Edits to a minibinder against UPF0215 protein Pcal_0119

Target, Pcal_0119 from Pyrobaculum calidifontis: MAIAESFKVEDGFSVLAGVVARRDGTVEAVAVDTATVGGTDATEAAVRIAERLLKPDVSIIMLDGCVVSFYNWIDGEALWRRFGVPVACYVFEDPEGRVEEAVKKLFKDWELRIEAIRRLGWPTPYYTKSGYKIYIRSWGIDPADAGRAAELCAKFGKWPEPIRVAQLVASGVREYLSRRSR

Starting minibinder, 67 residues: MRLPGEMDGKGLQEFLVRLQRALRRARSPEERRRAARRLFESMRAAGEVDMDEDLFELLFPYFERRV

Predicted complex (target, then binder):
Amino acid sequence: MAIAESFKVEDGFSVLAGVVARRDGTVEAVAVDTATVGGTDATEAAVRIAERLLKPDVSIIMLDGCVVSFYNWIDGEALWRRFGVPVACYVFEDPEGRVEEAVKKLFKDWELRIEAIRRLGWPTPYYTKSGYKIYIRSWGIDPADAGRAAELCAKFGKWPEPIRVAQLVASGVREYLSRRSR
Amino acid sequence: MRLPGEMDGKGLQEFLVRLQRALRRARSPEERRRAARRLFESMRAAGEVDMDEDLFELLFPYFERRV
Repeated sequence: MAIAESFKVEDGFSVLAGVVARRDGTVEAVAVDTATVGGTDATEAAVRIAERLLKPDVSIIMLDGCVVSFYNWIDGEALWRRFGVPVACYVFEDPEGRVEEAVKKLFKDWELRIEAIRRLGWPTPYYTKSGYKIYIRSWGIDPADAGRAAELCAKFGKWPEPIRVAQLVASGVREYLSRRSR
Repeated sequence: MRLPGEMDGKGLQEFLVRLQRALRRARSPEERRRAARRLFESMRAAGEVDMDEDLFELLFPYFERRV
């Protein structure tokens, strides 16, 4: 299963999309939910998606990052403890890219957010055979195994196909909702 | 329409809205950087946003990667 998100700052909401796909990339199910741009509710949105989509044959939850929806976050340990399914977050930028400094400048509740982001732990670098460097946080699976799982799912470029599909679903739904919320 | 009330700073939400729009319209990385820089300097000079250079350098890459 993969989860990705899309948002416009002006909307105030972020669309999260969950996708269940086989290893060959065949999409079996999709669900959507919302979180708050710059909010603290992305874990709950991810929980609701997982409650709708998870079945016994799902072997991993792949997240398009853990810090999502404008410095909101998905608590991967909470997902793993709740559902008993390995969880991994994937990012392509250096996580020492000053996330904590940005949070401190942007939010009055920055202490809460920094503490939550620190609990995610430091990501592990992983080099794909195709030459991409990715940074992985994982729960219930070693980062190297999570990296191999992402490579097996990647068909075109750097993104695992389920993540790429989740990104497209989130974007399409967000665009639809943006027009209706105006 | 607005972000949750925990955001800190004068005019920051409006800057972010306009930044995201400008980056989506731009057709190259160079055009994105120029448009973002012009927006930042213009809003700051007009007193429309209370934002320093360091915060701009954190936010521009964040939104550029998501274009």

The site on the target combined nonpolar side chains (Phe7, Val9, Val37, Phe70, Tyr71 and Leu106) with charged ones, including Glu10, Glu93, Arg98, Lys105 and Lys108. The binder met it with its N-terminal loop and its first and third helices. All structures and binding effects here came from computation, not measurement. Edited residues are always the binder's, and the residues they touch are the target's.

Step 1 put phenylalanine in place of Met7, a loop residue that grazed target Phe70, Leu106, Phe107 and Lys108. Against the starting design, predicted binding was judged about equivalent. The ring settled on target Leu106, but binder Asp8 and Leu12 lost their contacts with that residue, perhaps cancelling the gain. The edit was not kept.

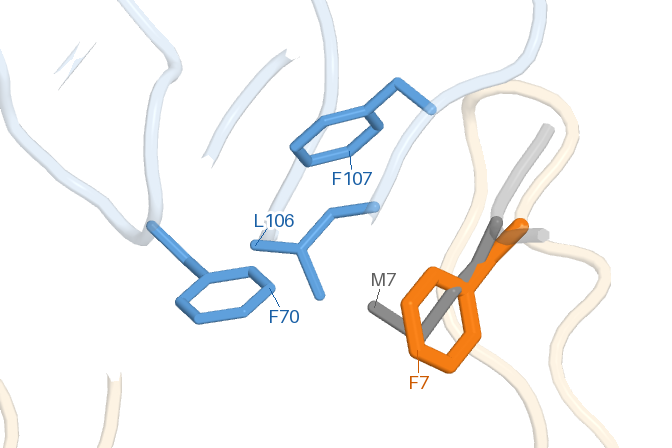
Phenylalanine in place of Met7 beside target Phe70, Leu106 and Phe107, with the old side chain gray, the new one orange and target residues blue. The close-ups each come from a single predicted structure, whose polar contacts are dashed; some don't hold up in repeat predictions, and the text doesn't count them.

Step 2 tried aspartate in place of loop residue Glu6, which rested on target Asp109 and made a backbone hydrogen bond with Lys108. Neither design was predicted to be the better binder, so the starting design stayed. The shorter aspartate lay against Lys108 while binder Gly5 took over the backbone bond, apparently an even exchange.

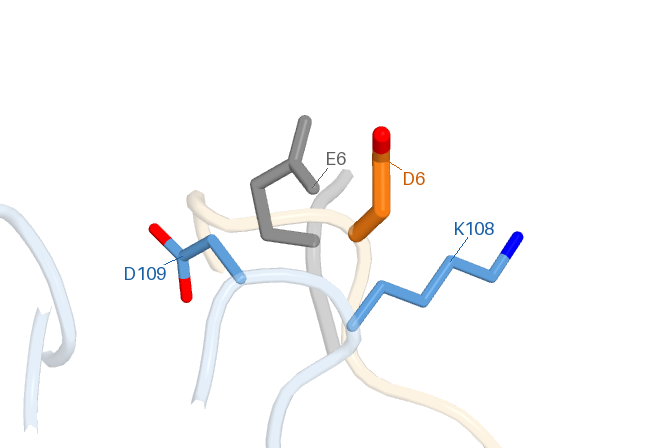
Aspartate in place of Glu6, beside target Lys108 and Asp109.

Step 3 combined tyrosine in place of Pro4, methionine in place of Gln13 and tyrosine in place of Val17. The loop proline had touched target Thr36 and Val37; on the first helix, Gln13 grazed Val9, and Val17 met Val9 and Glu10. Swapped in together, these edits impaired predicted binding and were dropped. The tyrosines gave up the valine contacts, and the salt bridges of binder Arg21 and Arg65 disappeared, suggesting that the larger rings fitted poorly.

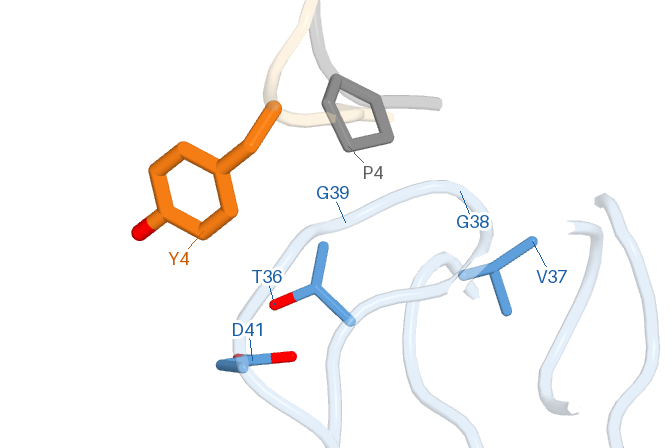
Tyrosine in place of Pro4, near target Thr36, Val37 and Gly38.

Step 4 put valine in place of first-helix Arg24, which bonded to the backbone of target Phe7, and tyrosine in place of third-helix Phe63, which sat against Phe7, Val9 and Phe70. Predicted engagement faded sharply, and the variant was discarded. It could not be placed reliably on the target. A hydroxyl in a nonpolar patch may have been costly, but so may the loss of the arginine.

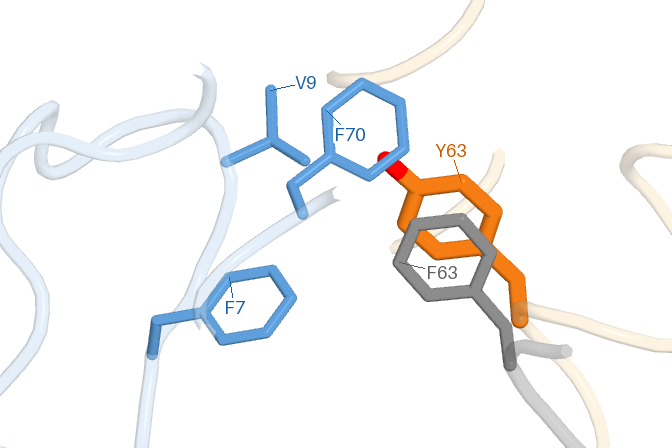
Tyrosine in place of Phe63, beside target Phe7, Val9 and Phe70.

Step 5 paired aspartate in place of Glu6 with isoleucine in place of third-helix Leu58, which touched target Arg98, Glu101, Ala102 and Lys105. Predicted binding was judged better, making this the best design so far. Asp6 again met Lys108, Ile58 kept all the leucine's partners except Lys105, and binder Leu55 reached Ala102. Since aspartate alone had been neutral, isoleucine probably supplied the gain, perhaps because its branching seated the helix better.

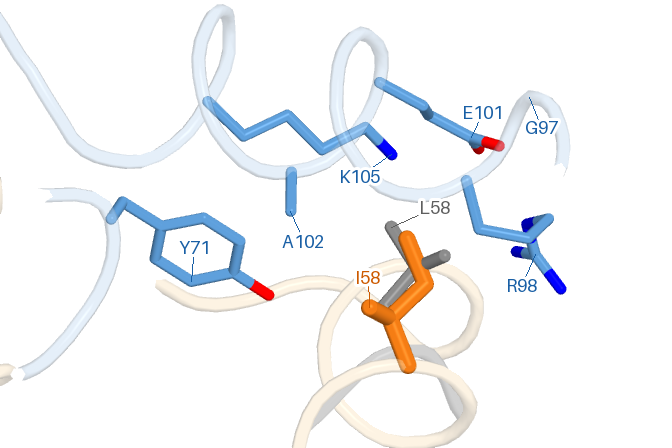
Isoleucine in place of Leu58, near target Arg98, Glu101, Ala102 and Lys105.

Step 6 tried alanine in place of Met1, then lying on target Val9 and Glu10, and glutamate in place of Phe63, still against Phe7, Val9 and Phe70. Of the two, the best design so far remained much the better predicted binder. No dependable arrangement emerged for the variant, plausibly because a charged carboxylate is expensive to bury among nonpolar side chains.

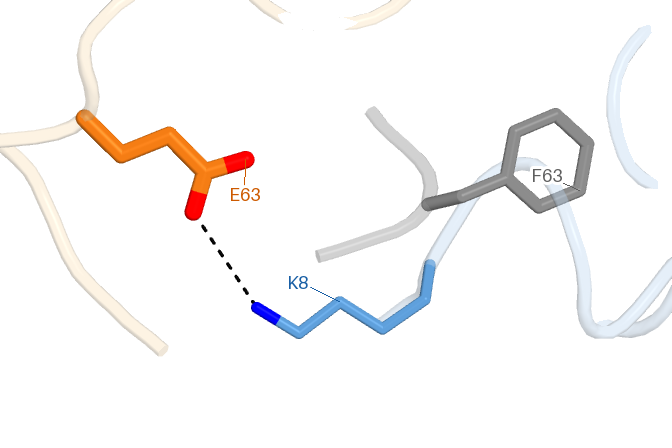
Glutamate in place of Phe63 near target Lys8, with the old binder overlaid on the new pose.

Step 7 put glycine in place of Met1, removing the terminal side chain from target Val9 and Glu10. The edit slightly boosted predicted binding and was kept. Glycine made no lasting contact, so the methionine seemed dispensable, though the contacts did not explain the gain.

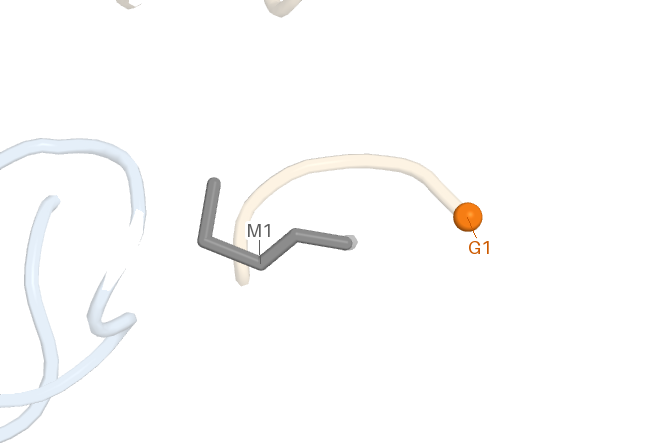
Glycine in place of Met1, with the old binder overlaid on the new pose and no target residue close enough to draw.

Step 8 edited three loop positions: aspartate in place of Gly5, asparagine in place of Asp8 and alanine in place of Met51. Gly5 had brushed target Gly38 and Arg113, Asp8 touched Lys108 and shared a backbone bond with Leu106, and Met51 had no steady partner. Predicted engagement intensified, and all three were carried forward. Only Asn8 held steady contacts, adding packing against target Leu106 and Phe107 and a hydrogen bond to the Lys104 backbone. An amide can donate to a backbone carbonyl where a carboxylate cannot, a plausible explanation, although this edit was not tested alone.

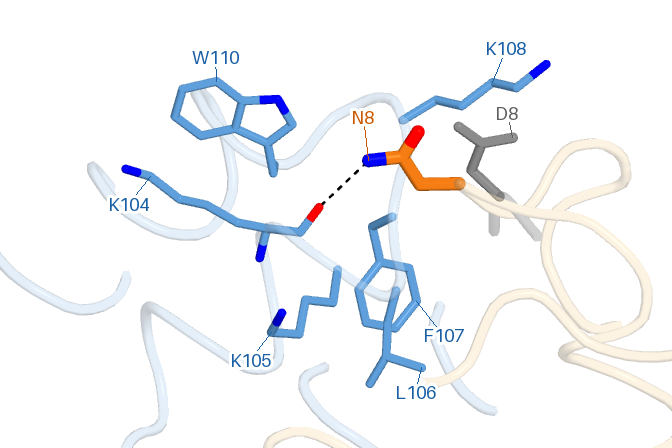
Asparagine in place of Asp8, beside target Lys104, Leu106, Phe107 and Lys108.

Step 9 put glycine in place of third-helix Tyr62, which nestled against target Phe7, Phe70 and Tyr71 and bonded to the Phe70 backbone. Predicted binding was judged far worse, and tyrosine stayed. This single edit left no trustworthy bound structure, suggesting that the ring was an anchor; glycine may also have loosened the helix.

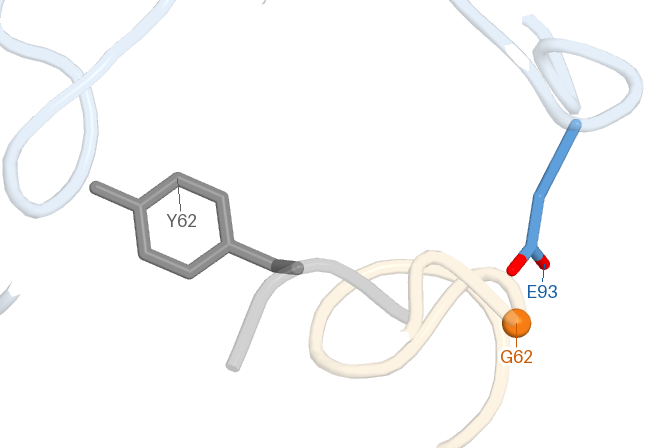
Glycine in place of Tyr62 near target Glu93, with the old binder overlaid on the new pose.

Step 10 introduced proline in place of Arg2, lysine in place of Met7 and aspartate in place of Asn8. In this loop, Arg2 had grazed target Asp11 and Gly12, Met7 lay on Leu106, and Asn8 held the Lys104 and Leu106 backbone. The better predicted binder was probably the best design so far, which was retained. The variant shifted on the target: Pro2 met Gly12 and Thr36, Lys7 only brushed Lys108, and Asp8 had no steady contact. Losing the grip of positions 7 and 8 may have outweighed the additions.

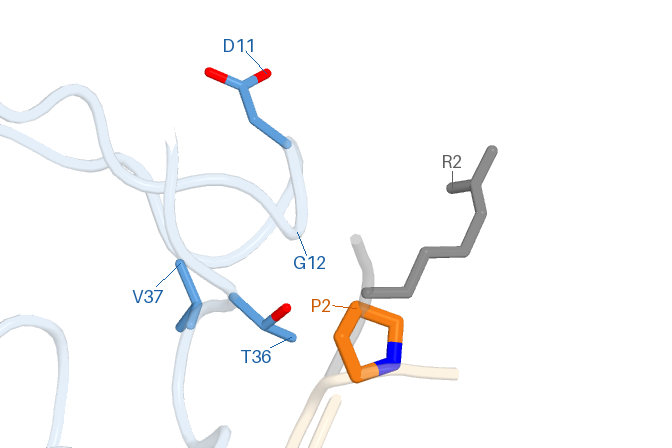
Proline in place of Arg2, near target Asp11, Gly12, Thr36 and Val37.

Step 11 put valine in place of Gln20 and tyrosine in place of Arg21 on the first helix. The glutamine had bonded to the backbone of target Phe7 and Val9, and the arginine formed a salt bridge with Glu10. The pair severely impaired predicted binding and was dropped. No reliable complex was found. Valine's side chain cannot form hydrogen bonds and tyrosine lacks the positive charge, so either could have been responsible.

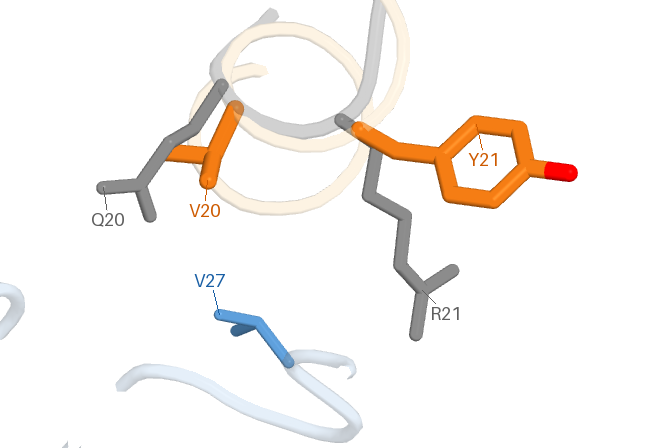
Valine in place of Gln20 and tyrosine in place of Arg21 near target Val27, with the old binder overlaid on the new pose.

Step 12 exchanged two amides for acids: aspartate in place of Asn8 and glutamate in place of Gln20, both of which had bonded to target backbone. Predicted engagement faded, and neither was kept. Asp8 lost the bond to target Lys104, while Glu20 bonded to Val9 and Glu10 instead of Phe7 and Val9. Both losses were consistent with removing a hydrogen bond donor.

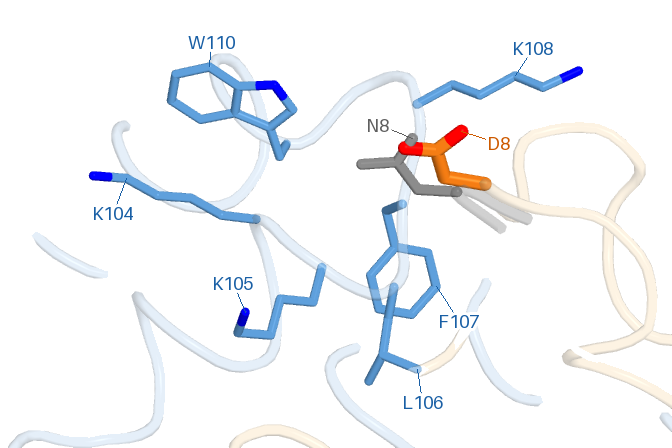
Aspartate in place of Asn8, beside target Lys104, Leu106, Phe107 and Lys108.

Step 13 tried methionine in place of Gly1, proline in place of Asp6 and proline in place of Leu16. Gly1 had skimmed target Asp11 and Gly12, Asp6 touched Lys108, and first-helix Leu16 spanned Val9 and Phe70. Predicted binding was judged far worse, and the edits were discarded. Met1 rested on Asp11 and Gly12 and Pro6 made a backbone bond with Lys108, but Pro16 lost Val9, and binder Gln20 and Phe63 both lost target Phe7. Proline interrupts helical hydrogen bonding, so a distorted first helix was a likely cause.

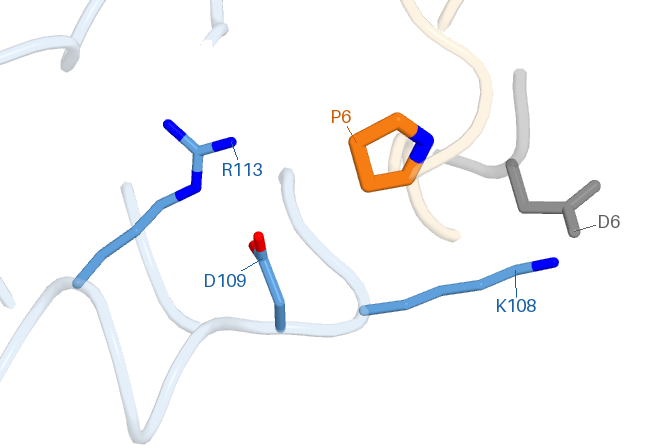
Proline in place of Asp6, near target Lys108, Asp109 and Arg113.

Step 14 combined phenylalanine in place of Met7, glutamate in place of Gln20 and alanine in place of terminal Val67. Met7 had touched target Leu106, Gln20 held the Phe7 and Val9 backbone, and Val67 had no regular partner. Neither design emerged as the better predicted binder, so nothing was carried forward. The new ring reached target Phe70, Leu106 and Phe107, and Glu20 again bonded to Val9 and Glu10, but binder Leu16 and Val17 lost Val9. Glutamate's tolerance here hinted that step 12 had suffered more from losing Asn8, unless the ring was compensating.

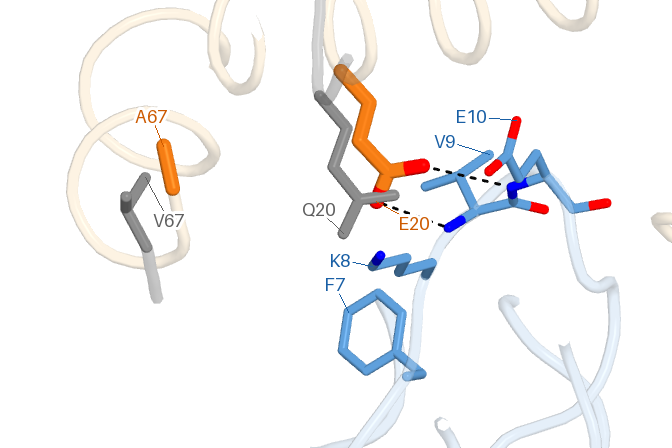
Glutamate in place of Gln20 and alanine in place of Val67, with target Phe7, Lys8, Val9 and Glu10.

Step 15 put methionine in place of Gly1, alanine in place of Leu3 and leucine in place of Asn8. Gly1 had lain near target Asp11, Leu3 covered Val37, and Asn8 bonded to Lys104 and Leu106. These loop edits impaired predicted binding and were dropped. Met1 touched target Asp11 and Phe13, Ala3 lost contact, and Leu8 leaned on Leu106 and Phe107 without either hydrogen bond. Nonpolar bulk at position 8 may have been a poor substitute, though trimming Leu3 could also have mattered.

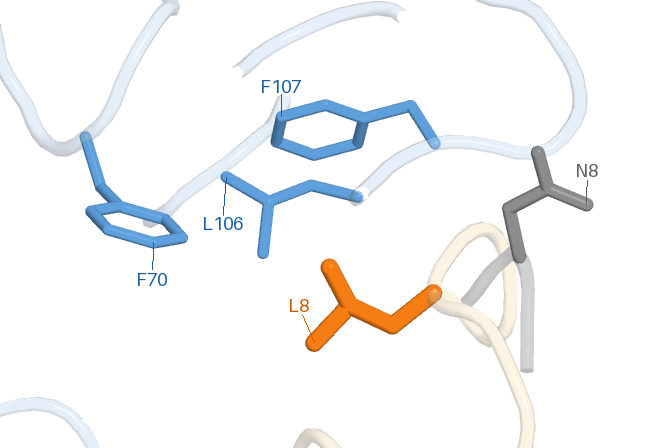
Leucine in place of Asn8 near target Phe70, Leu106 and Phe107, with the old binder overlaid on the new pose.

Step 16 edited the helices, with phenylalanine in place of Leu16, tyrosine in place of Leu55 and isoleucine in place of Phe63. Leu16 and Phe63 had shared target Val9 and Phe70, while Leu55 lay on Lys105 and Leu106. Predicted engagement fell steeply, and the variant was set aside. Its position on the target was uncertain. The side chains remained largely nonpolar, so size and shape presumably mattered too, though no single edit could be blamed.

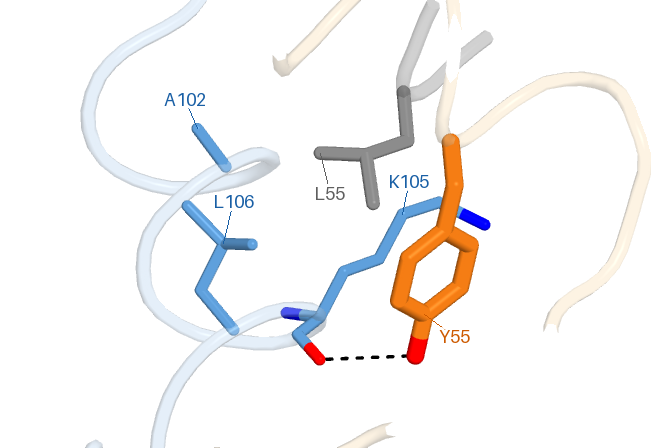
Tyrosine in place of Leu55, beside target Ala102, Lys105 and Leu106.

Step 17 tried glutamate in place of Asp6, glutamate in place of Met7 and leucine in place of Ala51. Of these loop residues, Asp6 had touched target Lys108, Met7 touched Leu106, and Ala51 had no steady partner. Predicted binding was judged worse, and the edits were not kept. Glu7 formed a salt bridge with Lys108, Glu6 and Leu51 made no lasting contact, and the binder shifted, breaking the bridge from its Asp54 to target Arg98. The new charge pair may have drawn the loop away from a better nonpolar fit.

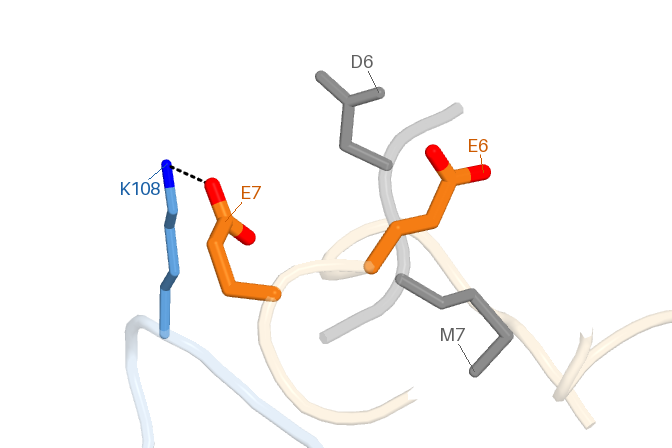
Glutamates in place of Met7 and Asp6 near target Lys108, with the old binder overlaid on the new pose.

The overall best design came from step 8: GRLPDDMNGKGLQEFLVRLQRALRRARSPEERRRAARRLFESMRAAGEVDADEDLFEILFPYFERRV

It carried Gly1, Asp5, Asp6, Asn8, Ala51 and Ile58, and was predicted to bind far better than the start, with moderate confidence in the modelled interface.

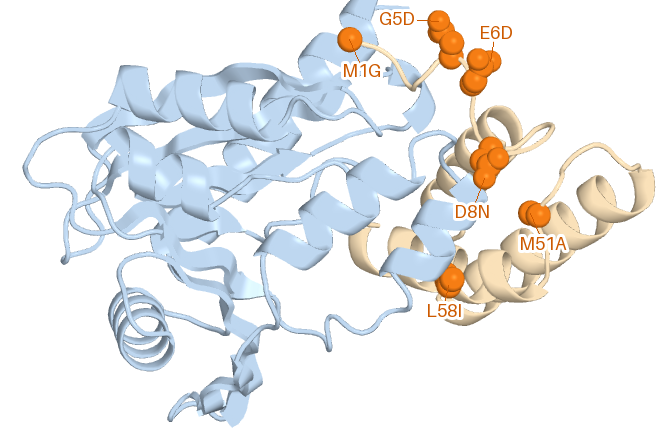
The final complex, with the target pale blue, the binder pale orange and side chains that differ from the start as orange spheres.

The predictions favored a binder with aromatic Tyr62 and Phe63 and aliphatic Leu16 over the target's Phe7, Val9, Phe70 and Tyr71 patch, and with aliphatic Leu55 and Ile58 along the target helix bearing Ala102 and Leu106. Around that core, they favored an amide at binder position 8 to bond with target backbone, a nonpolar residue at 7 against Leu106, and the pair of Gln20 and Arg21 to engage the Phe7 to Glu10 stretch. Position 1 needed no side chain. The evidence for Tyr62 was direct, whereas most other preferences were inferred from combined edits. The changes to avoid were removing that ring, adding polarity at 63, reshaping several core residues at once, placing proline in the first helix, and trading the loop's packing and hydrogen bonds at 7 and 8 for charges.